# Fitting a minibinder to prefoldin subunit 6

The surface this binder covers on prefoldin subunit 6, from Dikarya, runs along a helix, through a loop and onto neighbouring strands, mixing charged side chains with hydrophobic ones. The binder is a 91-residue miniprotein. None of these designs has been made or assayed, so every structure and every effect on binding is a computed prediction.

Target sequence: MTALQAKLQAASSEYSKLQLEMSTIVEARQRLDAQHSENELVNAEFTKLTSENTVYKQIGPVLVKQEQDDAKKDVKSRLEFIASEIKRVEAQLQDVQARSDKKKQEVRRVLPVP

Starting binder: SDDDDDDEIIEFEITVGGKTYTITATITELDDLDPDLNKRFILTFRIDSSPDEKEEVLEKVIKKLQEIFGEDLQIRLLYAKGNKIKVIVSR

Here is the predicted structure of the unmutated complex.
Amino acid sequence: MTALQAKLQAASSEYSKLQLEMSTIVEARQRLDAQHSENELVNAEFTKLTSENTVYKQIGPVLVKQEQDDAKKDVKSRLEFIASEIKRVEAQLQDVQARSDKKKQEVRRVLPVP
Amino acid sequence: SDDDDDDEIIEFEITVGGKTYTITATITELDDLDPDLNKRFILTFRIDSSPDEKEEVLEKVIKKLQEIFGEDLQIRLLYAKGNKIKVIVSR
Repeated sequence: MTALQAKLQAASSEYSKLQLEMSTIVEARQRLDAQHSENELVNAEFTKLTSENTVYKQIGPVLVKQEQDDAKKDVKSRLEFIASEIKRVEAQLQDVQARSDKKKQEVRRVLPVP
Repeated sequence: SDDDDDDEIIEFEITVGGKTYTITATITELDDLDPDLNKRFILTFRIDSSPDEKEEVLEKVIKKLQEIFGEDLQIRLLYAKGNKIKVIVSR
């Protein structure tokens, strides 16, 4: 195996690994988006509530009344947590994209130009 | 106009304390960011039960919904305004 062939194999392998990592991060981002959307829907419904409304929480097979202020607080806390997780995952995605672009450029430098 | 042609309607019965409730629920599907993710929808219906029986009636409605839509159905939100019930679910 020539030195050039070894460098190409190493760069291609690393690029493939980065593509797999990126796919995993994209999937995580999609799951967080779905969770955020669902909790935003719940939060929007809570803005419509009056003192005449009763909110329920499911505990196993049983429904228990939940105080509206506690329910609203829980949804807002969950939204804040999901938003922070989205920011973290976006940073991971940008980092992997940058590393992938750099590795792609390394492969171009190694390949012969026809 | 106030037209709900796109919404589906289901009917089913539940029994609590020897009393039969006919539930007519309007189903509104929700948009998803990714079509490969769980389906989400809203069910809206009315229950004319005593306050003392409402929790048991709702628990049986949820059980019935799981029979209809699958046992993997998850209740994301359930709330009531008087006799009007709204349930947000996903599976």

Each mutant is built on the working design, the best so far, and compared with it. Substitutions are always in the binder.

## The binder's sheet and its flanking helix

Problem: Binder Ile88, on strand 5, rests against Leu41 of the target helix. Is predicted binding worse or better with Ile88 to Trp?

Solution: Worse. The mutant cannot be placed reliably on the target, perhaps because the broad indole ring needs more room than this spot offers. Ile88 stays.

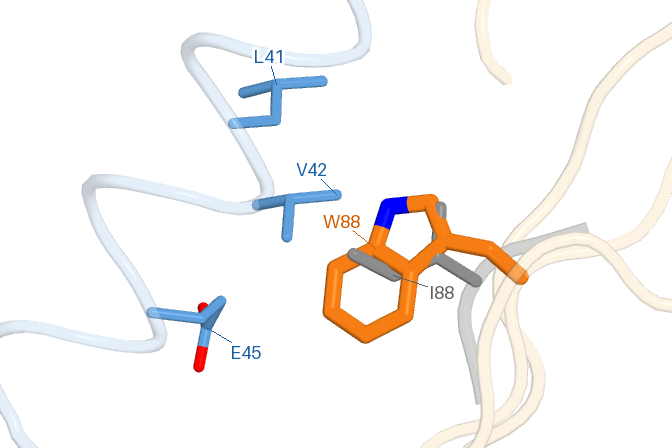
Ile88 to Trp near target Leu41, Val42 and Glu45, with the old side chain gray, the new one orange and target residues blue. Throughout, dashed lines are the polar contacts of just the one model drawn; the text counts only contacts that most of the models share.

Problem: Glu59, on binder helix 1, lies against target Val62 and Leu63 and hydrogen-bonds to the Leu63 backbone. Arg76, on strand 4, forms a salt bridge with target Glu38. Would the modelled binder bind better or worse after Glu59 to Asp and Arg76 to Glu?

Solution: Worse, apparently, and its position becomes uncertain. Aspartate may be too short to reach the backbone, while the new glutamate could repel Glu38. Neither substitution is kept.

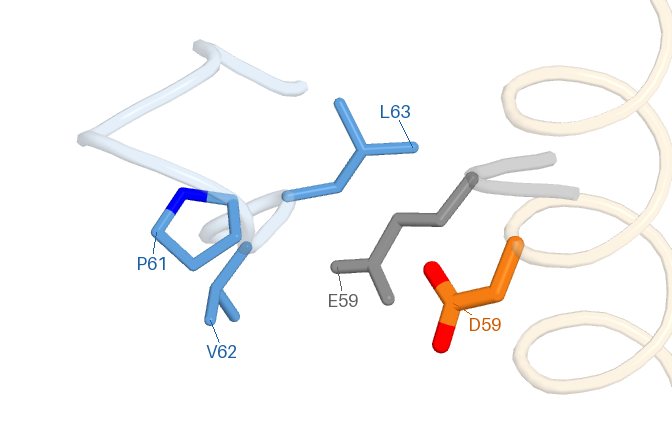
Glu59 to Asp beside target Pro61, Val62 and Leu63.

Problem: Is predicted binding improved by Ile88 to Asn, at the contact with target Leu41?

Solution: It appears not; binding worsens, and no dependable complex emerges. A polar amide is a poor partner for leucine. Together with the tryptophan mutant, this suggests a preference for a medium-sized hydrocarbon side chain, so Ile88 remains.

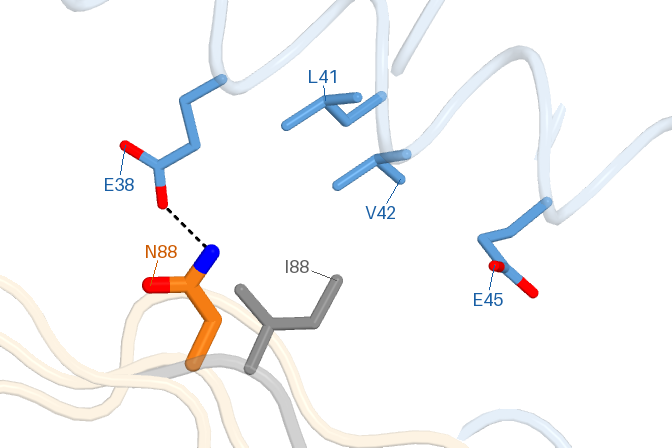
Ile88 to Asn among target Glu38, Leu41, Val42 and Glu45.

## Loop contacts and helix 1

Problem: Asp34, in a binder loop, hydrogen-bonds to target Gln30. Does Asp34 to Ser leave predicted binding intact?

Solution: Yes, essentially untouched. The shorter serine only grazes Gln30, so the hydrogen bond probably contributes little. With nothing gained, the working design keeps Asp34.

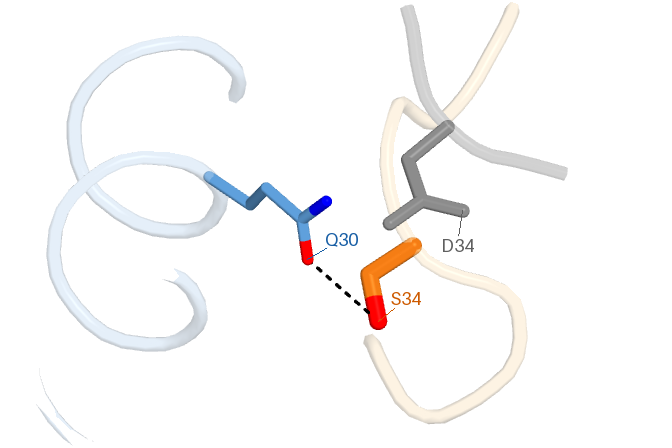
Asp34 to Ser next to target Gln30.

Problem: Binder Glu59 contacts target Val62 and Leu63, while Ala80, on strand 4, hydrogen-bonds through its backbone to target Asn53 and Thr54. Is any binding penalty expected from Glu59 to Tyr with Ala80 to Leu?

Solution: Yes, a penalty, and the binding arrangement is left unresolved. Tyrosine may not reproduce the glutamate's hydrogen bond, or leucine may crowd the place where the two backbones meet. Both are discarded.

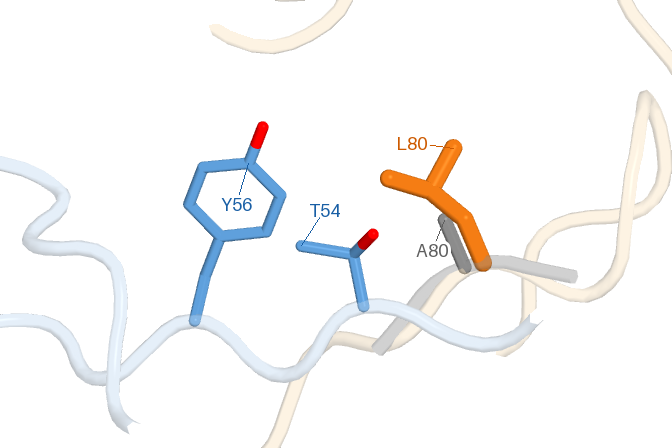
Ala80 to Leu beside target Thr54 and Tyr56.

Problem: Binder Leu30, in a loop, leans on target Leu41. Does Leu30 to Phe sacrifice computed binding strength?

Solution: No, strength is preserved. Phenylalanine keeps the hydrophobic contact, suggesting room for a ring here. Binder Asp34 also meets target Arg31, and binder Asp36 forms a salt bridge with it. These additions bring no net benefit, and Leu30 stays.

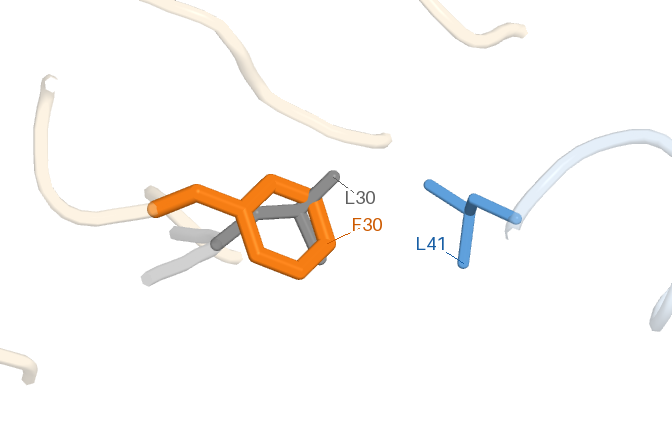
Leu30 to Phe against target Leu41.

Problem: Glu55, on binder helix 1, touches target Tyr56 and forms a salt bridge with target Lys65. Is predicted binding worse or better with Glu55 to Lys?

Solution: Neither; about unchanged. The lysine gives up those partners, but lies along target Leu63 and hydrogen-bonds to its backbone. One set of contacts seems to compensate for the other. Glu55 is retained.

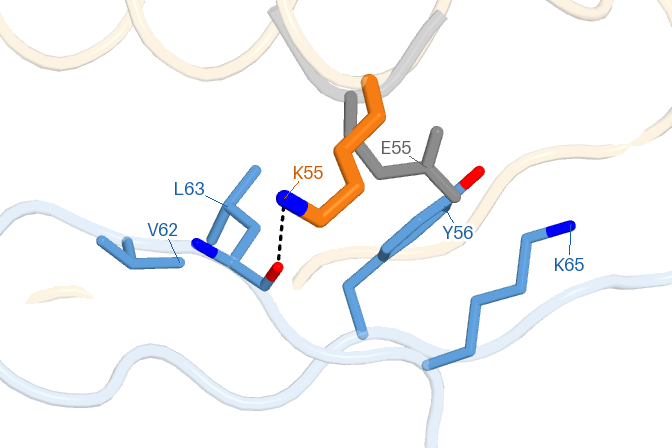
Glu55 to Lys near target Tyr56, Val62, Leu63 and Lys65.

## Along strand 4

Problem: Binder Ile75 sits against target Gln58, and Ala80 bonds through its backbone to target Asn53 and Thr54. Would the modelled binder bind better or worse after Ile75 to Thr and Ala80 to Val?

Solution: Worse, it seems, with no trustworthy placement. Both new residues normally suit strands, but threonine offers less hydrophobic surface than isoleucine, and valine adds a branch close to the paired backbones. Either could be responsible, and neither is adopted.

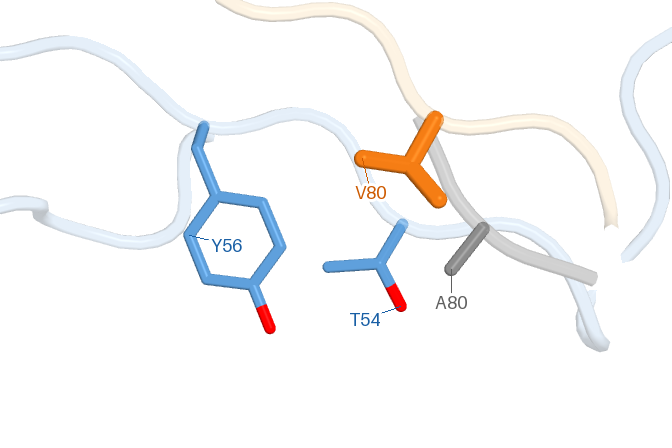
Ala80 to Val beside target Thr54 and Tyr56.

Problem: Binder Lys81 touches Asn53 in the target's loop, and Ile88 meets target Leu41. Is predicted binding improved by Lys81 to Arg with Ile88 to Tyr?

Solution: It appears not; binding worsens and the complex is poorly defined. Arginine preserves the charge, so suspicion falls on tyrosine, given the earlier result with tryptophan. That remains an inference, and both are dropped.

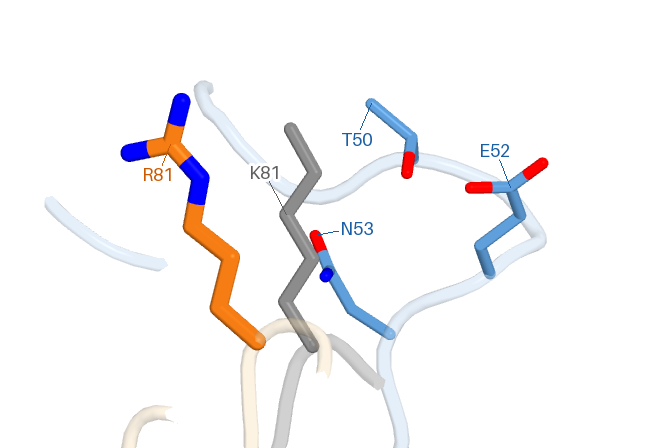
Lys81 to Arg near target Thr50, Glu52 and Asn53.

Problem: Binder Ala80 makes backbone hydrogen bonds to target Asn53 and Thr54. Does Ala80 to Ser leave predicted binding intact?

Solution: Yes, and it improves it. Serine keeps both bonds, while binder Ile75 eases away from target Gln58. The contacts do not explain the gain, though serine is small and generally suits strands somewhat better than alanine. Ser80 enters the working design.

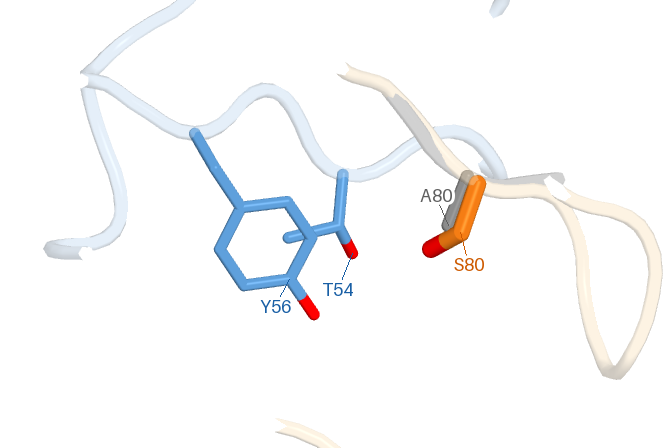
Ala80 to Ser beside target Thr54 and Tyr56.

## Helix 1 and the neighbouring sheet

Problem: Binder Glu59 contacts target Val62 and Leu63, bonding to the latter's backbone, and binder Ile62 also rests on Leu63. Is any binding penalty expected from Glu59 to Arg with Ile62 to Val?

Solution: Yes, there is a penalty. The arginine merely brushes target Pro61 and Leu63, and the valine skims target Gln58 and Leu63. The hydrogen bond disappears, and binder Leu58 also loses its hold on Leu63. Helix 1 appears to loosen from the target strand, so the pair is rejected.

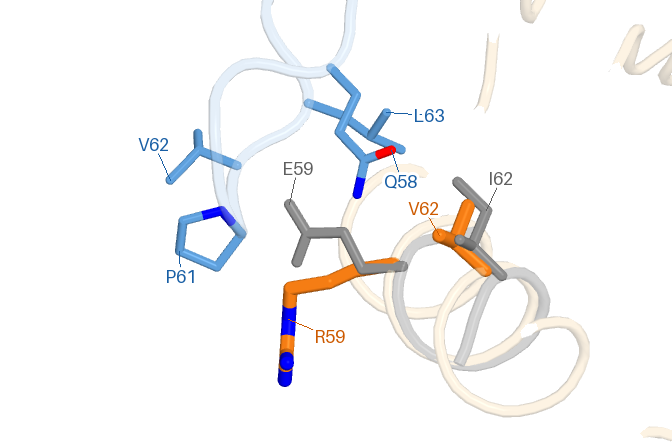
Glu59 to Arg and Ile62 to Val around target Gln58, Pro61, Val62 and Leu63.

Problem: Lys54, on binder helix 1, only grazes target Tyr56, and binder Ile75 now has just a light contact with target Gln58. Does Lys54 to Val with Ile75 to Tyr sacrifice computed binding strength?

Solution: Yes, a great deal of it, and the binder has no settled position. Such faint contacts hardly explain the loss. Valine is unfavorable in helices, and tyrosine may be too bulky for its site. The working design is unchanged.

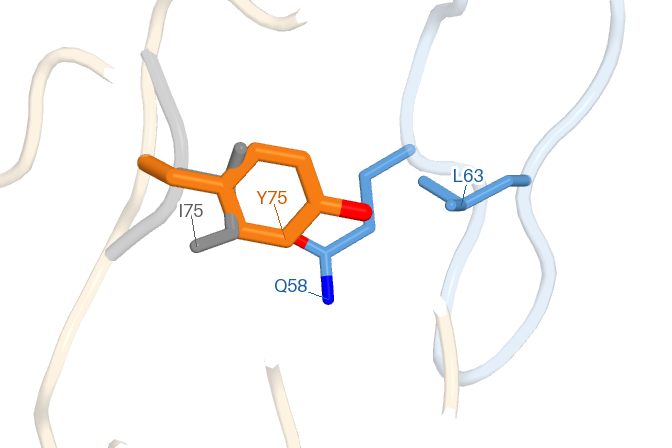
Ile75 to Tyr near target Gln58 and Leu63.

Problem: Binder Leu30 meets target Leu41, while Leu58, on helix 1, nestles against target Tyr56 and Leu63. Is predicted binding worse or better with Leu30 to Phe and Leu58 to Val?

Solution: Far worse, with no reliable fit. Phe30 alone was harmless in the starting design, which points to Val58. Its shorter side chain may fail to span the two target residues and may also weaken the helix. Both leucines stay.

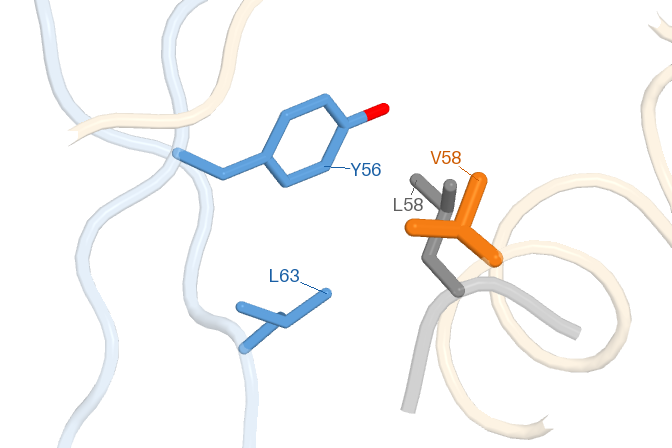
Leu58 to Val facing target Tyr56 and Leu63.

Problem: Binder Ser80 bonds through its backbone to target Asn53 and Thr54, and Ile88 touches target Leu41. Would the modelled binder bind better or worse after Ser80 to Glu and Ile88 to Val?

Solution: Much worse, apparently, and how the proteins meet becomes unclear. Glutamate brings length and charge to the strand pairing, while valine may fall short of Leu41. Their effects cannot be separated, and neither is carried forward.

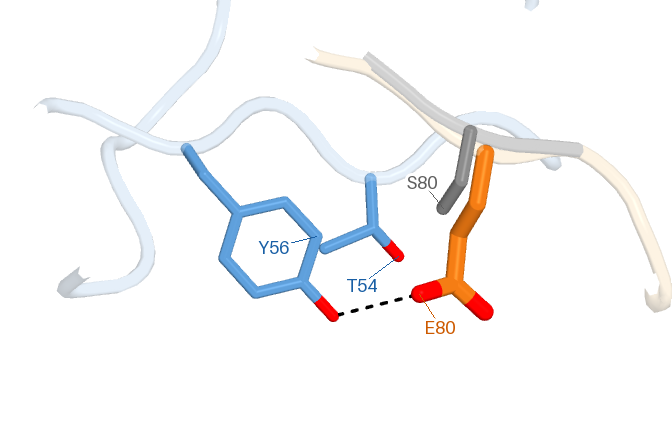
Ser80 to Glu beside target Thr54 and Tyr56.

## Where the sheet meets the target's helix and strand

Problem: Binder Lys54 lightly touches target Tyr56. Tyr79, on strand 4, hydrogen-bonds to target Glu45 and lies against it, Leu49 and Val55. Is predicted binding improved by Lys54 to Met with Tyr79 to Ile?

Solution: It appears so. Met54 still only brushes Tyr56, and Ile79 keeps Leu49 and Val55 while releasing Glu45. Binder Lys86 settles against Glu45, and binder Leu37 loses contact with target Ala34. Isoleucine may suit the strand and its aliphatic neighbours, and methionine suits a helix, but neither can be credited alone. Both join the working design.

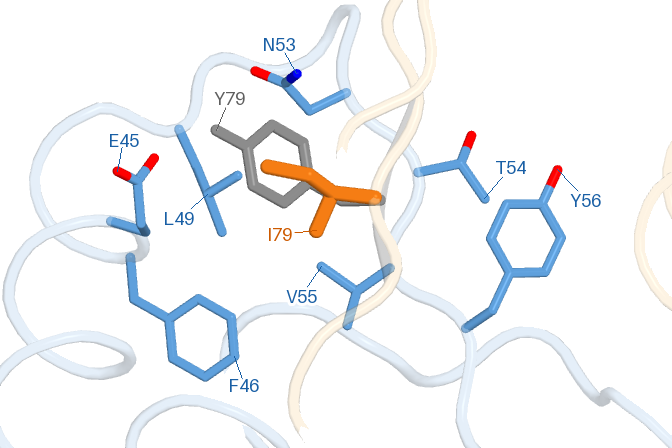
Tyr79 to Ile among target Glu45, Phe46, Leu49 and Val55.

Problem: Arg40, on binder strand 3, lies against target Glu38. Binder Leu78 pairs its backbone with target Tyr56 and touches both that residue and Leu63. Does Arg40 to Gly with Leu78 to Phe leave predicted binding intact?

Solution: No, it impairs binding severely. Gly40 makes no lasting contact. Phe78 keeps the leucine's partners, but binder Glu59 loses target Val62 and Leu63, including its hydrogen bond. New contacts from binder Leu30, Ile42 and Met54, to target Glu38, Leu41 and Tyr56 respectively, do not compensate. The ring may displace helix 1, or glycine may destabilize the sheet. Both are discarded.

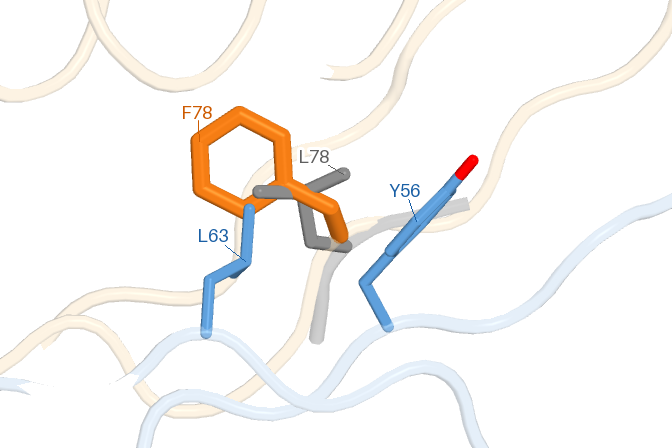
Leu78 to Phe against target Tyr56 and Leu63.

Problem: Binder Ser80 holds its backbone bonds to target Asn53 and Thr54, while Ile88 now only skims target Leu41 and Glu45. Is any binding penalty expected from Ser80 to Phe with Ile88 to Tyr?

Solution: Yes, a heavy one, and no convincing complex forms. Both rings land where larger side chains have already accompanied losses, so crowding at either site is plausible. Ser80 and Ile88 remain.

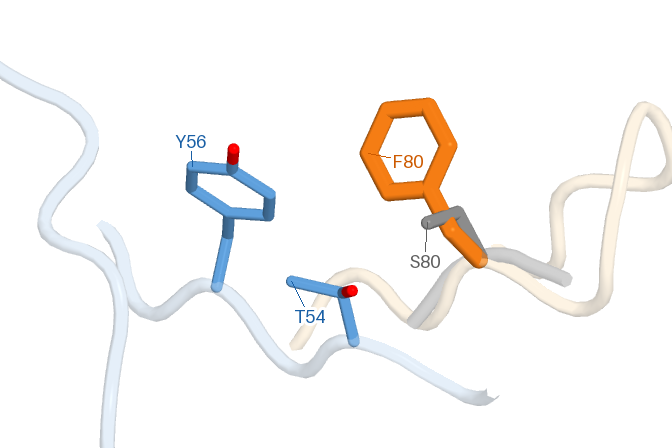
Ser80 to Phe beside target Thr54 and Tyr56.

Problem: Binder Ile62 rests on target Leu63, and Leu77, on strand 4, fits against Val42, Glu45 and Phe46 of the target helix. Does Ile62 to Glu with Leu77 to Lys sacrifice computed binding strength?

Solution: Yes, much of it, leaving the binder's placement in doubt. Each substitution puts a charge against a largely hydrophobic surface, and the cost of shedding water probably outweighs any attraction between the lysine and Glu45. Neither is kept.

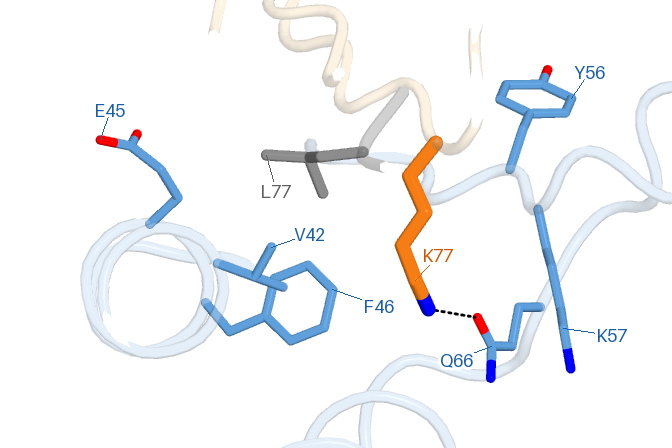
Leu77 to Lys near target Val42, Glu45, Phe46 and Tyr56.

Problem: Binder Arg76 lies along target Glu38 and forms a salt bridge with it. Binder Leu78 pairs with the target Tyr56 backbone and contacts Tyr56 and Leu63. Is predicted binding worse or better with Arg76 to Leu and Leu78 to Ile?

Solution: Better. Leu76 stays against Glu38 without the salt bridge, and Ile78 keeps the backbone bond and both contacts. Binder Ile88 closes in on target Glu45, while binder Lys86 lies less snugly against it and binder Ile62 lets go of target Leu63. Isoleucine's preference for strands may steady the pairing, though the credit cannot be divided. Both are adopted.

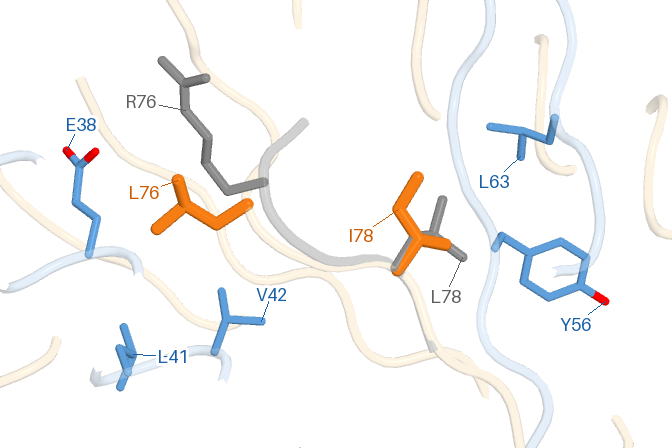
Arg76 to Leu and Leu78 to Ile with target Glu38, Leu41, Val42, Tyr56 and Leu63.

## The whole interface

That last mutant is the best design overall, carrying Lys54 to Met, Arg76 to Leu, Leu78 to Ile, Tyr79 to Ile and Ala80 to Ser. It is predicted to bind far better than the starting design, with a confidently modelled interface.

Final binder: SDDDDDDEIIEFEITVGGKTYTITATITELDDLDPDLNKRFILTFRIDSSPDEMEEVLEKVIKKLQEIFGEDLQILLIISKGNKIKVIVSR

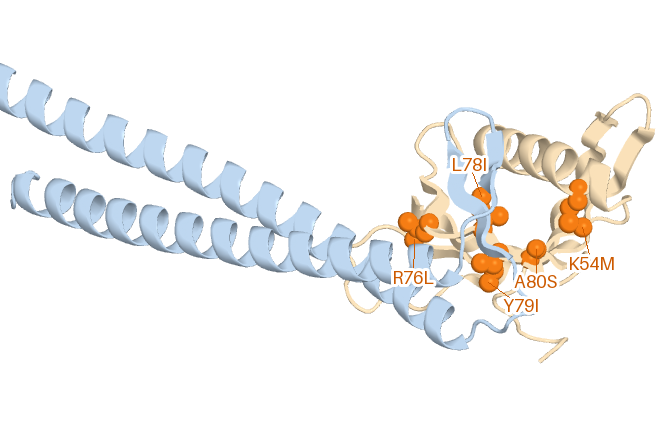
The final complex, with the target pale blue, the binder pale orange and side chains that differ from the start as orange spheres.

The predictions favor an interface built around binder strand 4, whose backbone pairs with target Tyr56 at position 78 and Thr54 at position 80. Its central side chains are best kept aliphatic: Leu77 against target Val42 and Phe46, Ile78 against Tyr56 and Leu63, and Ile79 against Leu49 and Val55. Position 80 favors a small residue, with serine ahead of alanine. Everything larger fared worse there, although always alongside a second substitution.

On either side, the models favor keeping binder Leu58 against target Tyr56 and Leu63, Glu59 bonded to the Leu63 backbone, and Ile88 against target Leu41. Binder Arg40 hydrogen-bonds to target Ser37, and binder Lys81 and Lys86 form salt bridges with target Glu52 and Glu45. Some polar contacts look dispensable, including the original ones at binder positions 34, 55, 76 and 79, and position 30 accepts leucine or phenylalanine.

The clearest things to avoid are a bulky ring or a polar amide at binder position 88. Paired substitutions also argue against enlarging position 80, shortening Leu58, replacing Glu59, putting glutamate at 76 opposite target Glu38, and introducing charges at 62 and 77.